Biochemist: The target is the polyketide synthase PksJ from Cyanophyceae, possibly a single domain of it: MSTEIPNDKKQPTLTEIQNWLVAYMTEMMEVDEDEIDLSVPFDEYGLDSSMAVALIADLEDWLGRDLDRTLIYDYPTLEKLAKQVSEP

The starting nanobody, numbered sequentially along its chain, is: QLQLVESGGGLVQAGGSMRLSCAASGFGYIPTMGWHRQAPGKQRELVAKIMRHYPIYDDSVKGRFTISRDNTKNTVYLQMNSLKVEDTAVYYCAAVVILGVDSNRYWGQGTQVTVSS

The two are predicted to dock like this:
């Protein structure tokens, strides 16, 4: 199988993904940026399953690629999720 | 040239309905679109917003207002039913842009909604 997929050439950096997730959480949970800690699990912010599905779907739209639906549960903090998504 | 073009608004009797639209042009990916309103002498407040797949409503409009979004056209709609005099305000379309373009909130010029008793 080819090791290159053309749309990956514009994938965001780890920092950009972290910033995206912070902005997403501030919009979804209606909190300020300084209330977001990258190491706190999503469910401690009150993120429920419908919100988690929406977060992953919106992240897929931004990245332009499919993501595993279980990803947010396997990597349940902003920093863990961002790191996993930033890896090729 | 980034633009938010609002349409709709105007005068309506209490109990009536009105639909607002806002089309975004020149934007790429827009994570959040929505509506805020500002009544005379009050601060601008959220009415409703929609992340691409998740709507969020202020409690004062739940059950009466419905937000929807056409992501292929970057257009957001606000259906306002059972309008009350206290819904009278200037309604502003808003779009949030993620890093990689501009990390910023953009506003339309506003459209007046007046609900008469």
């Amino acid at each position: 199988m080819s090791t290159e997929i053309p749309n990956d050439k514009k994938q965001p950096t780890l920092t950009e993904i972290q910033n995206w997730l912070v902005a997403y959480m501030t919009e979804m949970m209606e909190v300020d940026e300084d209330e977001i800690d990258l190491s706190v699990p999503f469910d401690e912010y009150g993120l429920d399953s419908s919100m988690a599905v929406a977060l992953i779907a919106d992240l897929e739209d931004w990245l332009g690629r499919d993501l595993d639906r279980t990803l947010i549960y396997d990597y349940p903090t902003l920093e863990k999720l961002a790191k996993q998504v930033s890896e090729p | 040239q980034l633009q938010l073009v609002e349409s709709g608004g105007g005068l309506v009797q209490a109990g009536g309905s009105m639909r607002l639209s806002c089309a975004a042009s020149g934007f790429g990916y827009i994570p959040t679109m929505g509506w805020h309103r500002q009544a005379p002498g009050k601060q601008r407040e959220l009415v409703a917003k929609i992340m691409r797949h998740y709507p969020i409503y202020d409690d004062s409009v739940k059950g009466r207002f419905t937000i929807s979004r056409d992501n292929t056209k970057n257009t957001v709609y606000l259906q306002m039913n059972s309008l009350k005099v206290e819904d009278t305000a200037v309604y502003y379309c808003a779009a949030v842009v993620i890093l990689g373009v501009d990390s910023n909130r953009y506003w339309g010029q506003g459209t007046q909604v007046t609900v008469s008793s």

Structural biologist: All structures and binding outcomes here are computed predictions, not measurements.

Biochemist: The binder's Y29 rests against target D61 and W62 and hydrogen-bonds to the D58 backbone. Will Y29M let the binder engage the target more strongly?

Structural biologist: No, far less strongly, by prediction. No reliable bound arrangement emerges. Methionine has neither the ring nor the hydroxyl, which probably help anchor this loop.

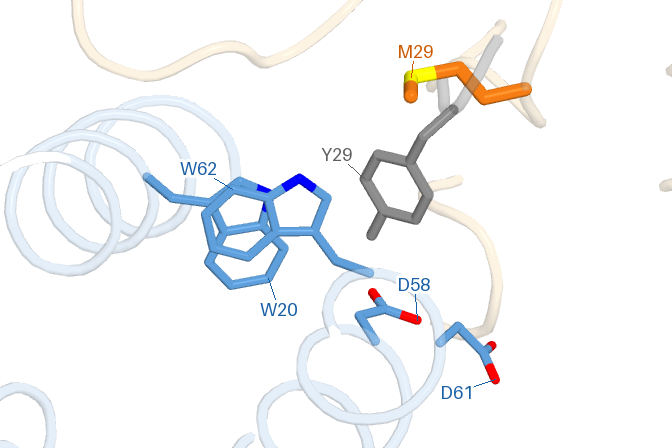
Y29M beside target W20, D58, D61 and W62, with the old side chain gray, the new one orange and target residues blue. The close-ups each come from a single predicted structure, whose polar contacts are dashed; a bond that most other predictions lack is treated as absent in the text.

Biochemist: In the binder's CDR3, I98 touches target W20 and A23. Is binding gained or reduced with I98V?

Structural biologist: Predicted binding is reduced. Valine keeps W20 but loses A23, probably for lack of reach. Binder H53 also loses its contact with target A54 and a hydrogen bond to D58.

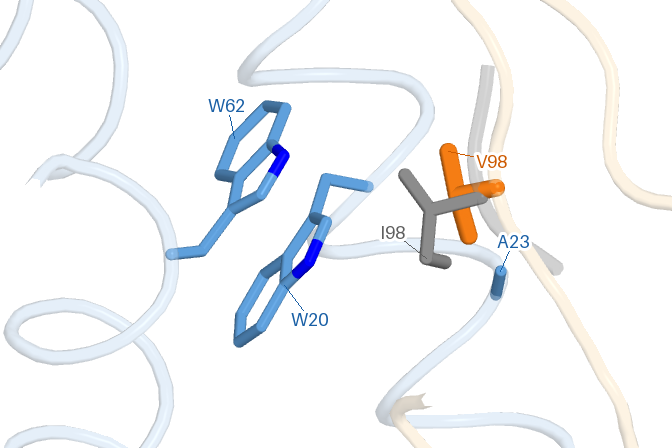
I98V with target W20, A23 and W62.

Biochemist: Binder K49 and R52 form salt bridges with target E27 and D61, respectively. Is binding preserved in the K49N/R52Q candidate?

Structural biologist: No, it's predicted to fall. N49 hydrogen-bonds to target E27, and Q52 makes a backbone hydrogen bond with D58. Neutral amides seem poor substitutes for positive charges on this acidic surface, though either replacement could be responsible.

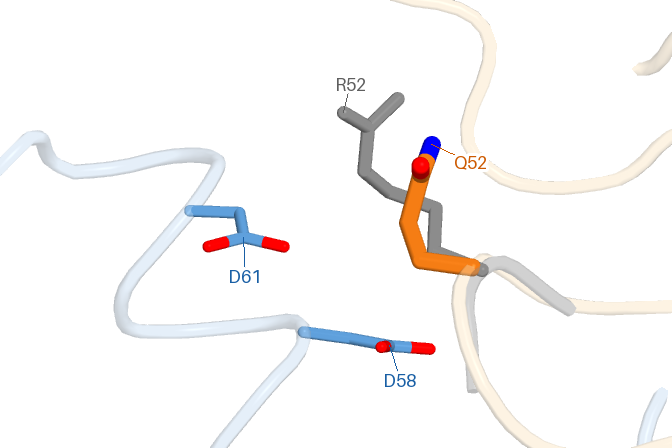
R52Q with target D58 and D61.

Biochemist: In the binder's CDR2, I56 leans on target M28. Claim: I56V and the best design so far bind about equally. True or false?

Structural biologist: False; the candidate is predicted to bind far worse and cannot be placed reliably. Valine may be too short to cover M28.

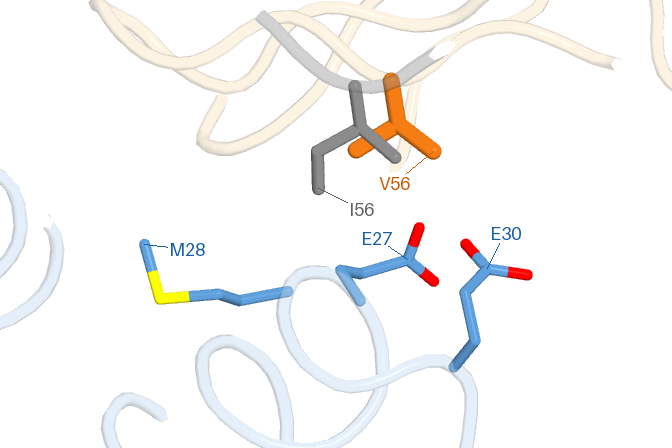
I56V with target E27, M28 and E30.

Biochemist: Back to binder I98, against target W20 and A23. Will I98P make the binder engage more strongly?

Structural biologist: No, modelled binding is much weaker, with no dependable complex. Proline may both shorten the hydrophobic reach and distort CDR3.

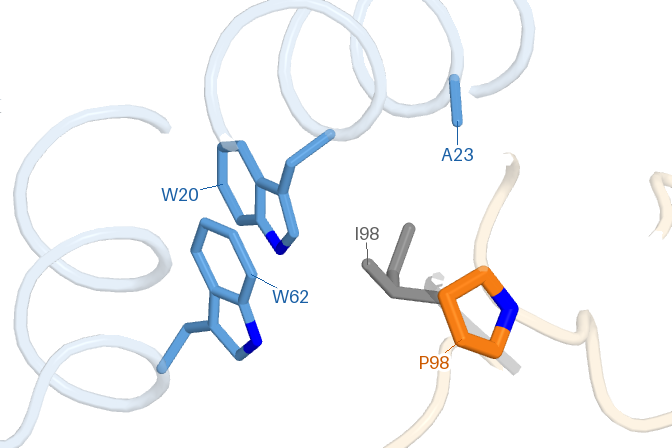
I98P laid onto the earlier design's pose, with target W20, A23 and W62.

Biochemist: Binder M51 sits against target Y24, E27 and M28, while binder P55 makes no lasting contact. Is binding gained or reduced with M51F/P55T?

Structural biologist: Greatly reduced, in the prediction. There is no trustworthy structure to explain why, and the effects of adding a ring and removing a proline cannot be separated here.

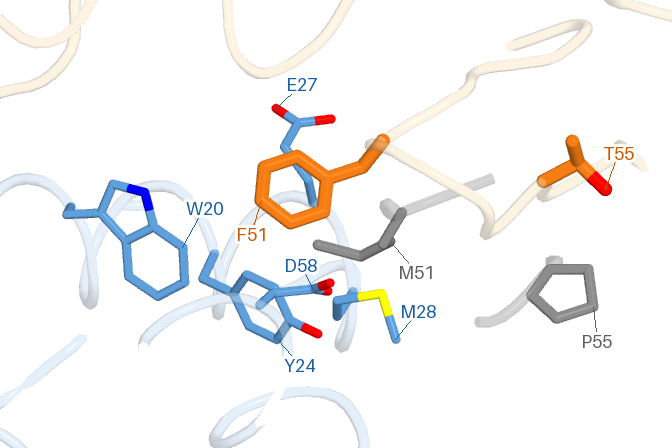
M51F/P55T with target W20, Y24, E27, M28 and D58.

Biochemist: Neither P31 in the binder's CDR1 nor V101 in its CDR3 consistently touches the target. Is binding preserved with P31L/V101P?

Structural biologist: Preserved and greatly improved, by prediction, so both replacements are carried forward. L31 nestles against target W20, A23, Y24 and E27, while P101 only grazes N19 and E33. Binder T32 gains a hydrogen bond to target E27, and binder Y29 switches its hydrogen bond to target W20. Leucine covering a largely hydrophobic helix face is the likeliest reason, though proline may help by stiffening CDR3.

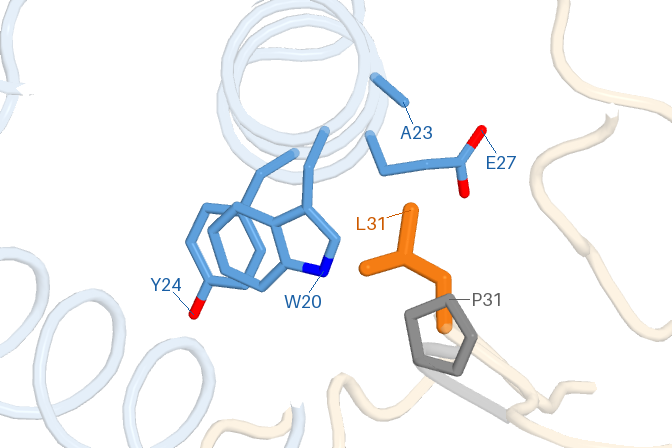
P31L with target W20, A23, Y24 and E27.

Biochemist: L31F/P101V changes that leucine on the helix face and the proline near target N19. Claim: this candidate and the best design so far bind about equally. True or false?

Structural biologist: False; its predicted binding is worse. F31 touches the same residues and V101 meets N19, but binder I98 loses target W20 and A23. The larger ring may crowd I98, although losing the proline could also matter.

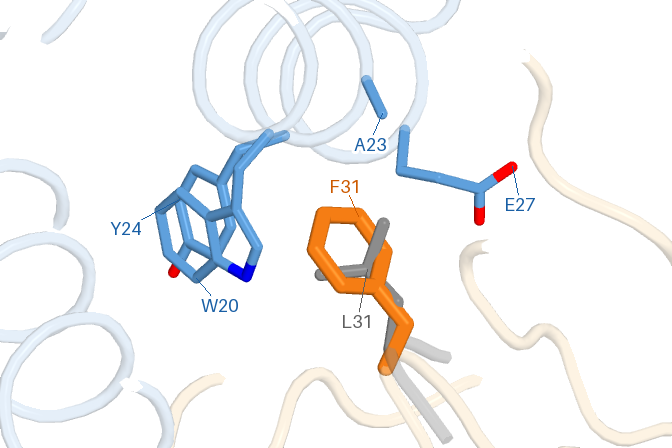
L31F with target W20, A23, Y24 and E27.

Biochemist: Binder K49 pairs with target E27 and touches E30; binder M51 contacts target Y24, E27 and M28. Will K49Y/M51Y strengthen engagement?

Structural biologist: No, it's predicted to be far weaker, without a credible bound structure. Losing the charge, fitting two bulky rings close together, or both could be the cause.

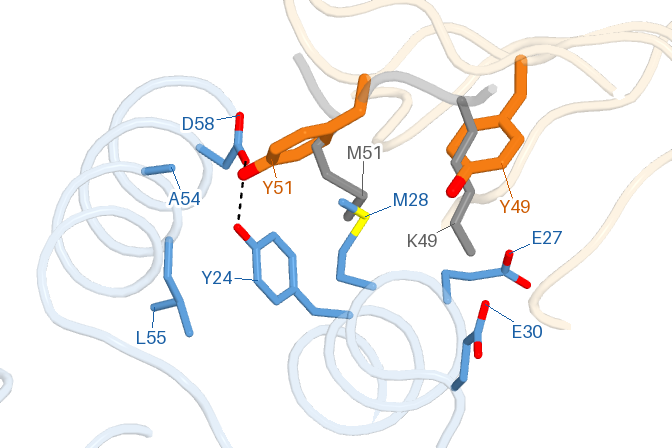
K49Y/M51Y with target Y24, E27, M28, E30 and D58.

Biochemist: Binder L31 covers target W20, A23, Y24 and E27, and binder R105 forms a salt bridge with that glutamate. Is binding gained or reduced with L31F/R105Y?

Structural biologist: Reduced, as modelled. F31 keeps those neighbours, but Y105 offers E27 only a hydrogen bond, and binder T32 loses its own. Binder I98 again loses target W20, which suggests crowding by phenylalanine without isolating it.

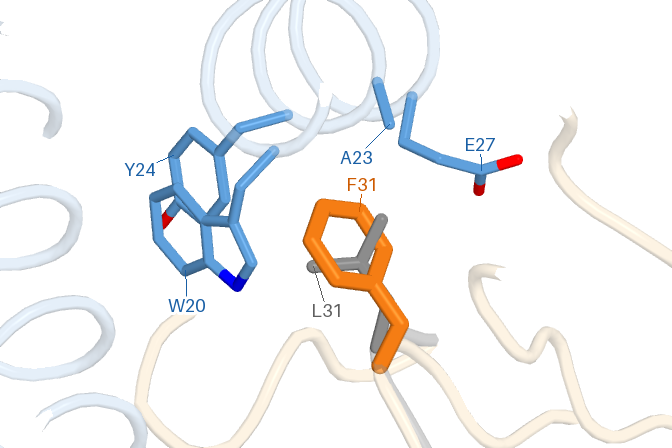
L31F with target W20, A23, Y24 and E27.

Biochemist: Binder Y29 now touches target W20 and W62, hydrogen-bonding to W20. Is binding preserved with Y29L?

Structural biologist: No, predicted binding drops. Leucine retains only W62. Spanning both tryptophans appears to take tyrosine's ring and polar tip.

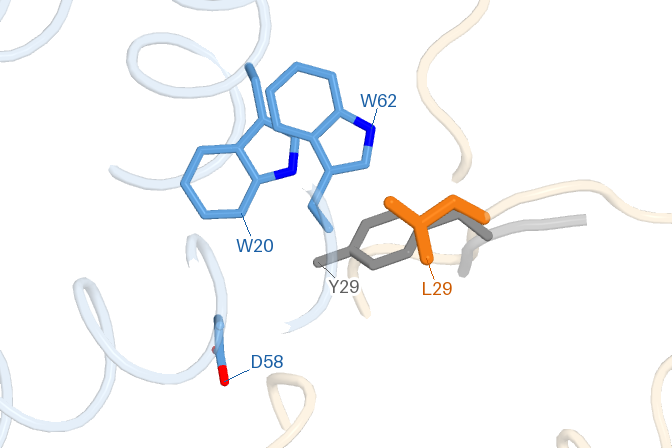
Y29L with target W20, D58 and W62.

Biochemist: Binder Y54 lies against the target's M28, S50, M51 and A54, and binder P101 brushes target N19 and E33. Claim: Y54N/P101G binds about as well as the best design so far. True or false?

Structural biologist: False; it's expected to bind worse. N54 only skims M28 and A54, while G101 gains a backbone hydrogen bond to N19. Lost aromatic packing probably outweighs that bond, though glycine may also loosen CDR3.

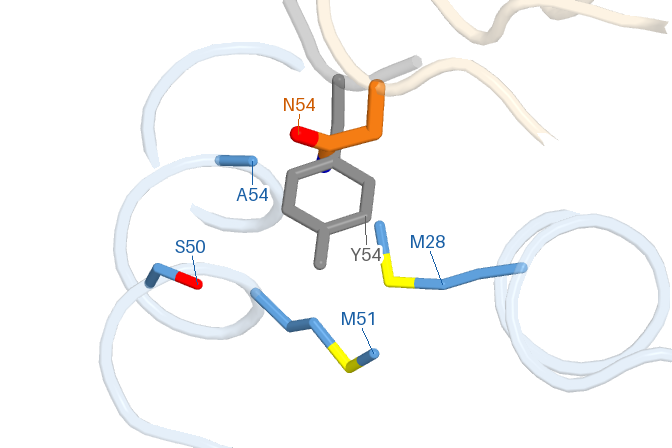
Y54N with target M28, S50, M51 and A54.

Biochemist: Binder R52 touches target D58 and pairs with D61, while binder I56 meets target M28. Will R52W/I56L let the binder engage more strongly?

Structural biologist: No, about as strongly in the prediction, and neither replacement is kept. L56 still meets M28, while W52 hardly reaches the aspartates. That salt bridge may be dispensable, unless leucine compensates for it.

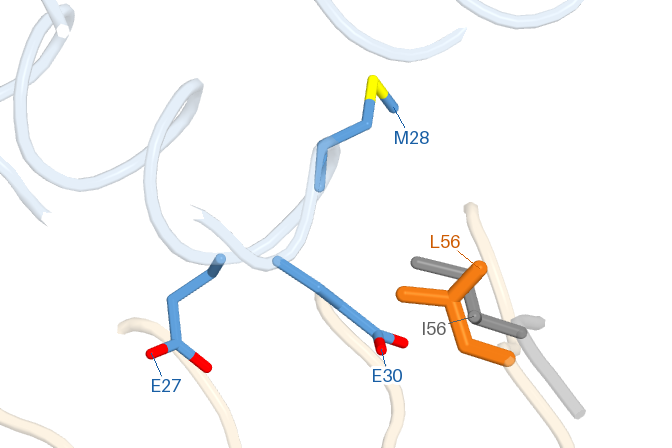
I56L with target E27, M28 and E30.

Biochemist: Binder M51 still contacts target Y24, E27 and M28. Is binding gained or reduced with M51F alone?

Structural biologist: Gained, by prediction, and this becomes the best design so far. F51 has the same partners, and its rigid ring probably fits them more snugly. Binder Y29 now hydrogen-bonds to target D61 and the D58 backbone instead of W20. The earlier M51F/P55T loss may therefore reflect P55T, or the absence of L31 and P101.

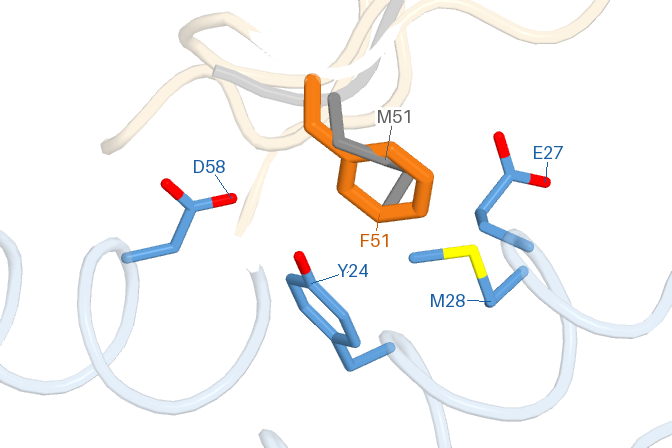
M51F with target Y24, E27, M28 and D58.

Biochemist: Binder K49 holds target E27 by its side chain and backbone, and binder I98 now touches target W20 and W62. Is binding preserved with K49D/I98P?

Structural biologist: No, predicted binding falls sharply, and the binder shifts position. D49 has no stable contact and P98 keeps only W20. Aspartate is probably repelled by E27, and I98P has already fared badly alone.

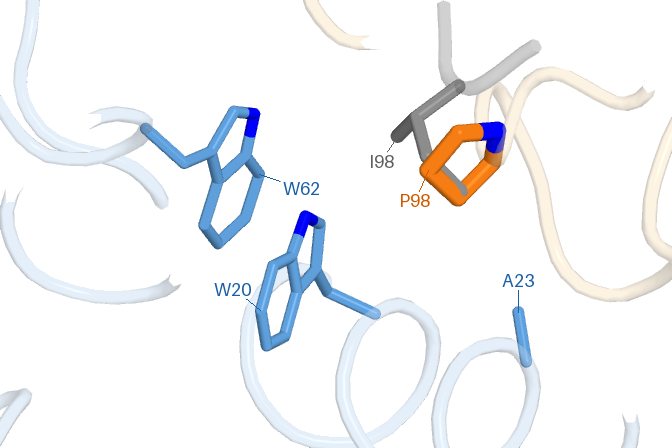
I98P with target W20, A23 and W62.

Biochemist: Binder I56 still rests on target M28. Claim: I56T and the best design so far bind about equally. True or false?

Structural biologist: False; computed binding is far worse, with no reliable placement. Threonine is short like valine and also polar, so it probably covers the methionine poorly.

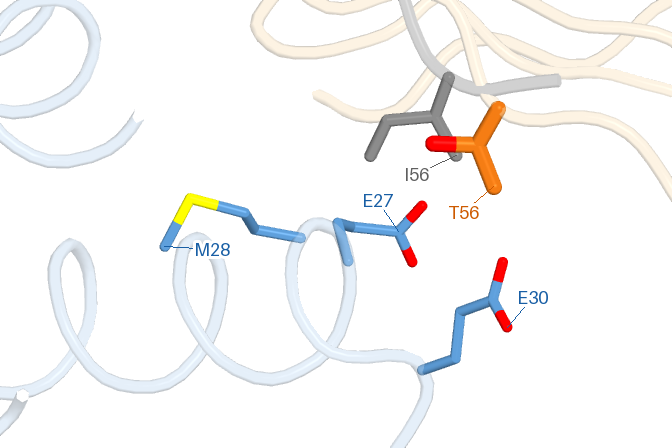
I56T with target E27, M28 and E30.

Biochemist: Binder F51 lies against target Y24, E27 and M28. Will F51L strengthen engagement?

Structural biologist: No, it's predicted to weaken it. Leucine keeps Y24 and M28 but loses E27. Binder Y29 loses its hydrogen bonds, although binder H53 gains some to target D58. The site seems to prefer phenylalanine's broad, flat surface.

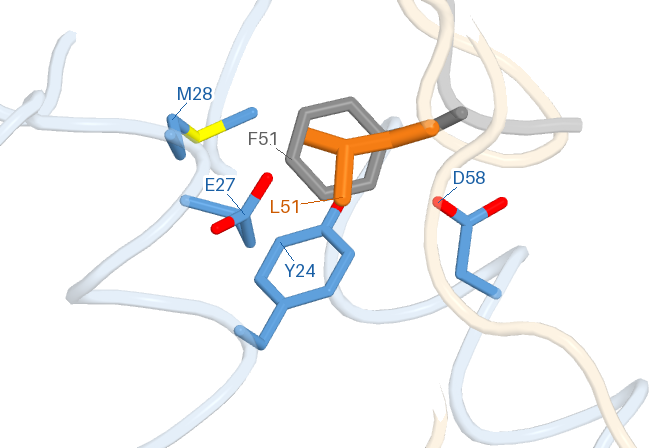
F51L with target Y24, E27, M28 and D58.

Biochemist: N104 in the binder's CDR3 has no persistent target contact. Is binding gained or reduced with N104S?

Structural biologist: Neither; predicted binding is essentially unchanged, and N104 stays. Serine makes no lasting contact either, which likely explains the indifference.

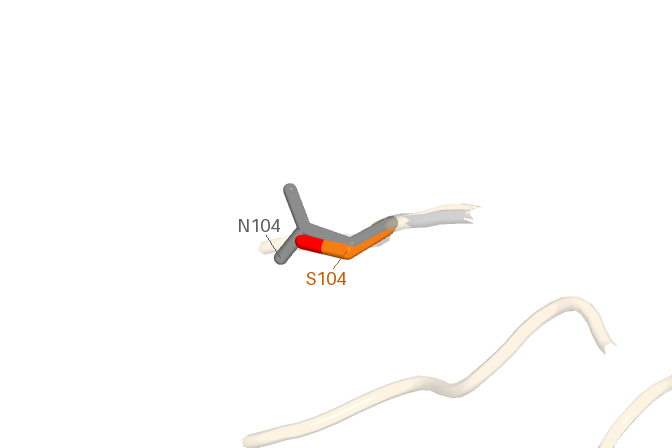
N104S, with no target residue close enough to draw.

Biochemist: Binder Y29 touches target W20, D61 and W62 and hydrogen-bonds to D58 and D61; binder I56 covers target M28. Is binding preserved with Y29V/I56V?

Structural biologist: No, it's greatly reduced in the prediction. V29 scarcely reaches D58, D61 and W62, and V56 meets target E30 instead of M28. Both shortened side chains probably contribute.

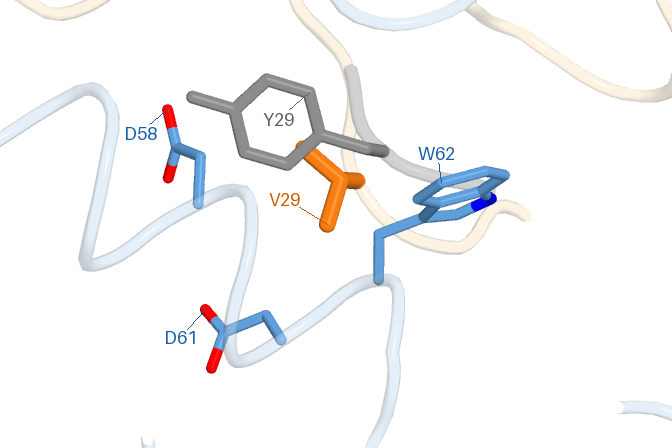
Y29V with target D58, D61 and W62, the old binder laid onto the new pose.

Biochemist: Which design is best overall?

Structural biologist: The one carrying P31L/M51F/V101P, which has a confidently modelled interface and is predicted to bind far better than the start: QLQLVESGGGLVQAGGSMRLSCAASGFGYILTMGWHRQAPGKQRELVAKIFRHYPIYDDSVKGRFTISRDNTKNTVYLQMNSLKVEDTAVYYCAAVVILGPDSNRYWGQGTQVTVSS

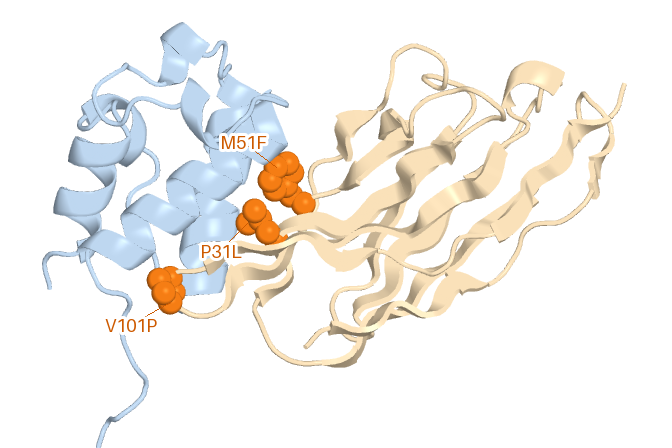
The final complex, with the target pale blue, the binder pale orange and the side chains of P31L/M51F/V101P as orange spheres.

Biochemist: So what does this target want from a binder?

Structural biologist: The predictions favor well-fitted hydrophobic side chains across its helices. On the binder, that means leucine at 31 against target W20, A23 and Y24, phenylalanine at 51 against Y24 and M28, and isoleucine at 98 against W20. Binder position 56 favors isoleucine, or perhaps leucine, to reach target M28. Tyrosine at binder position 29 bridges the target's tryptophans and adds hydrogen bonds.

Paired replacements also suggest keeping binder Y54 for aromatic packing, and K49 and R105 for positive charge around target E27. Binder P101 arrives with L31, so their shares remain uncertain, while R52 and N104 look more tolerant of change.

The predictions argue against nonaromatic residues at binder position 29, shorter side chains at 56 or 98, proline at 98 and leucine at 51. Less certainly, they disfavor phenylalanine at 31 and removing or reversing the charge at 49.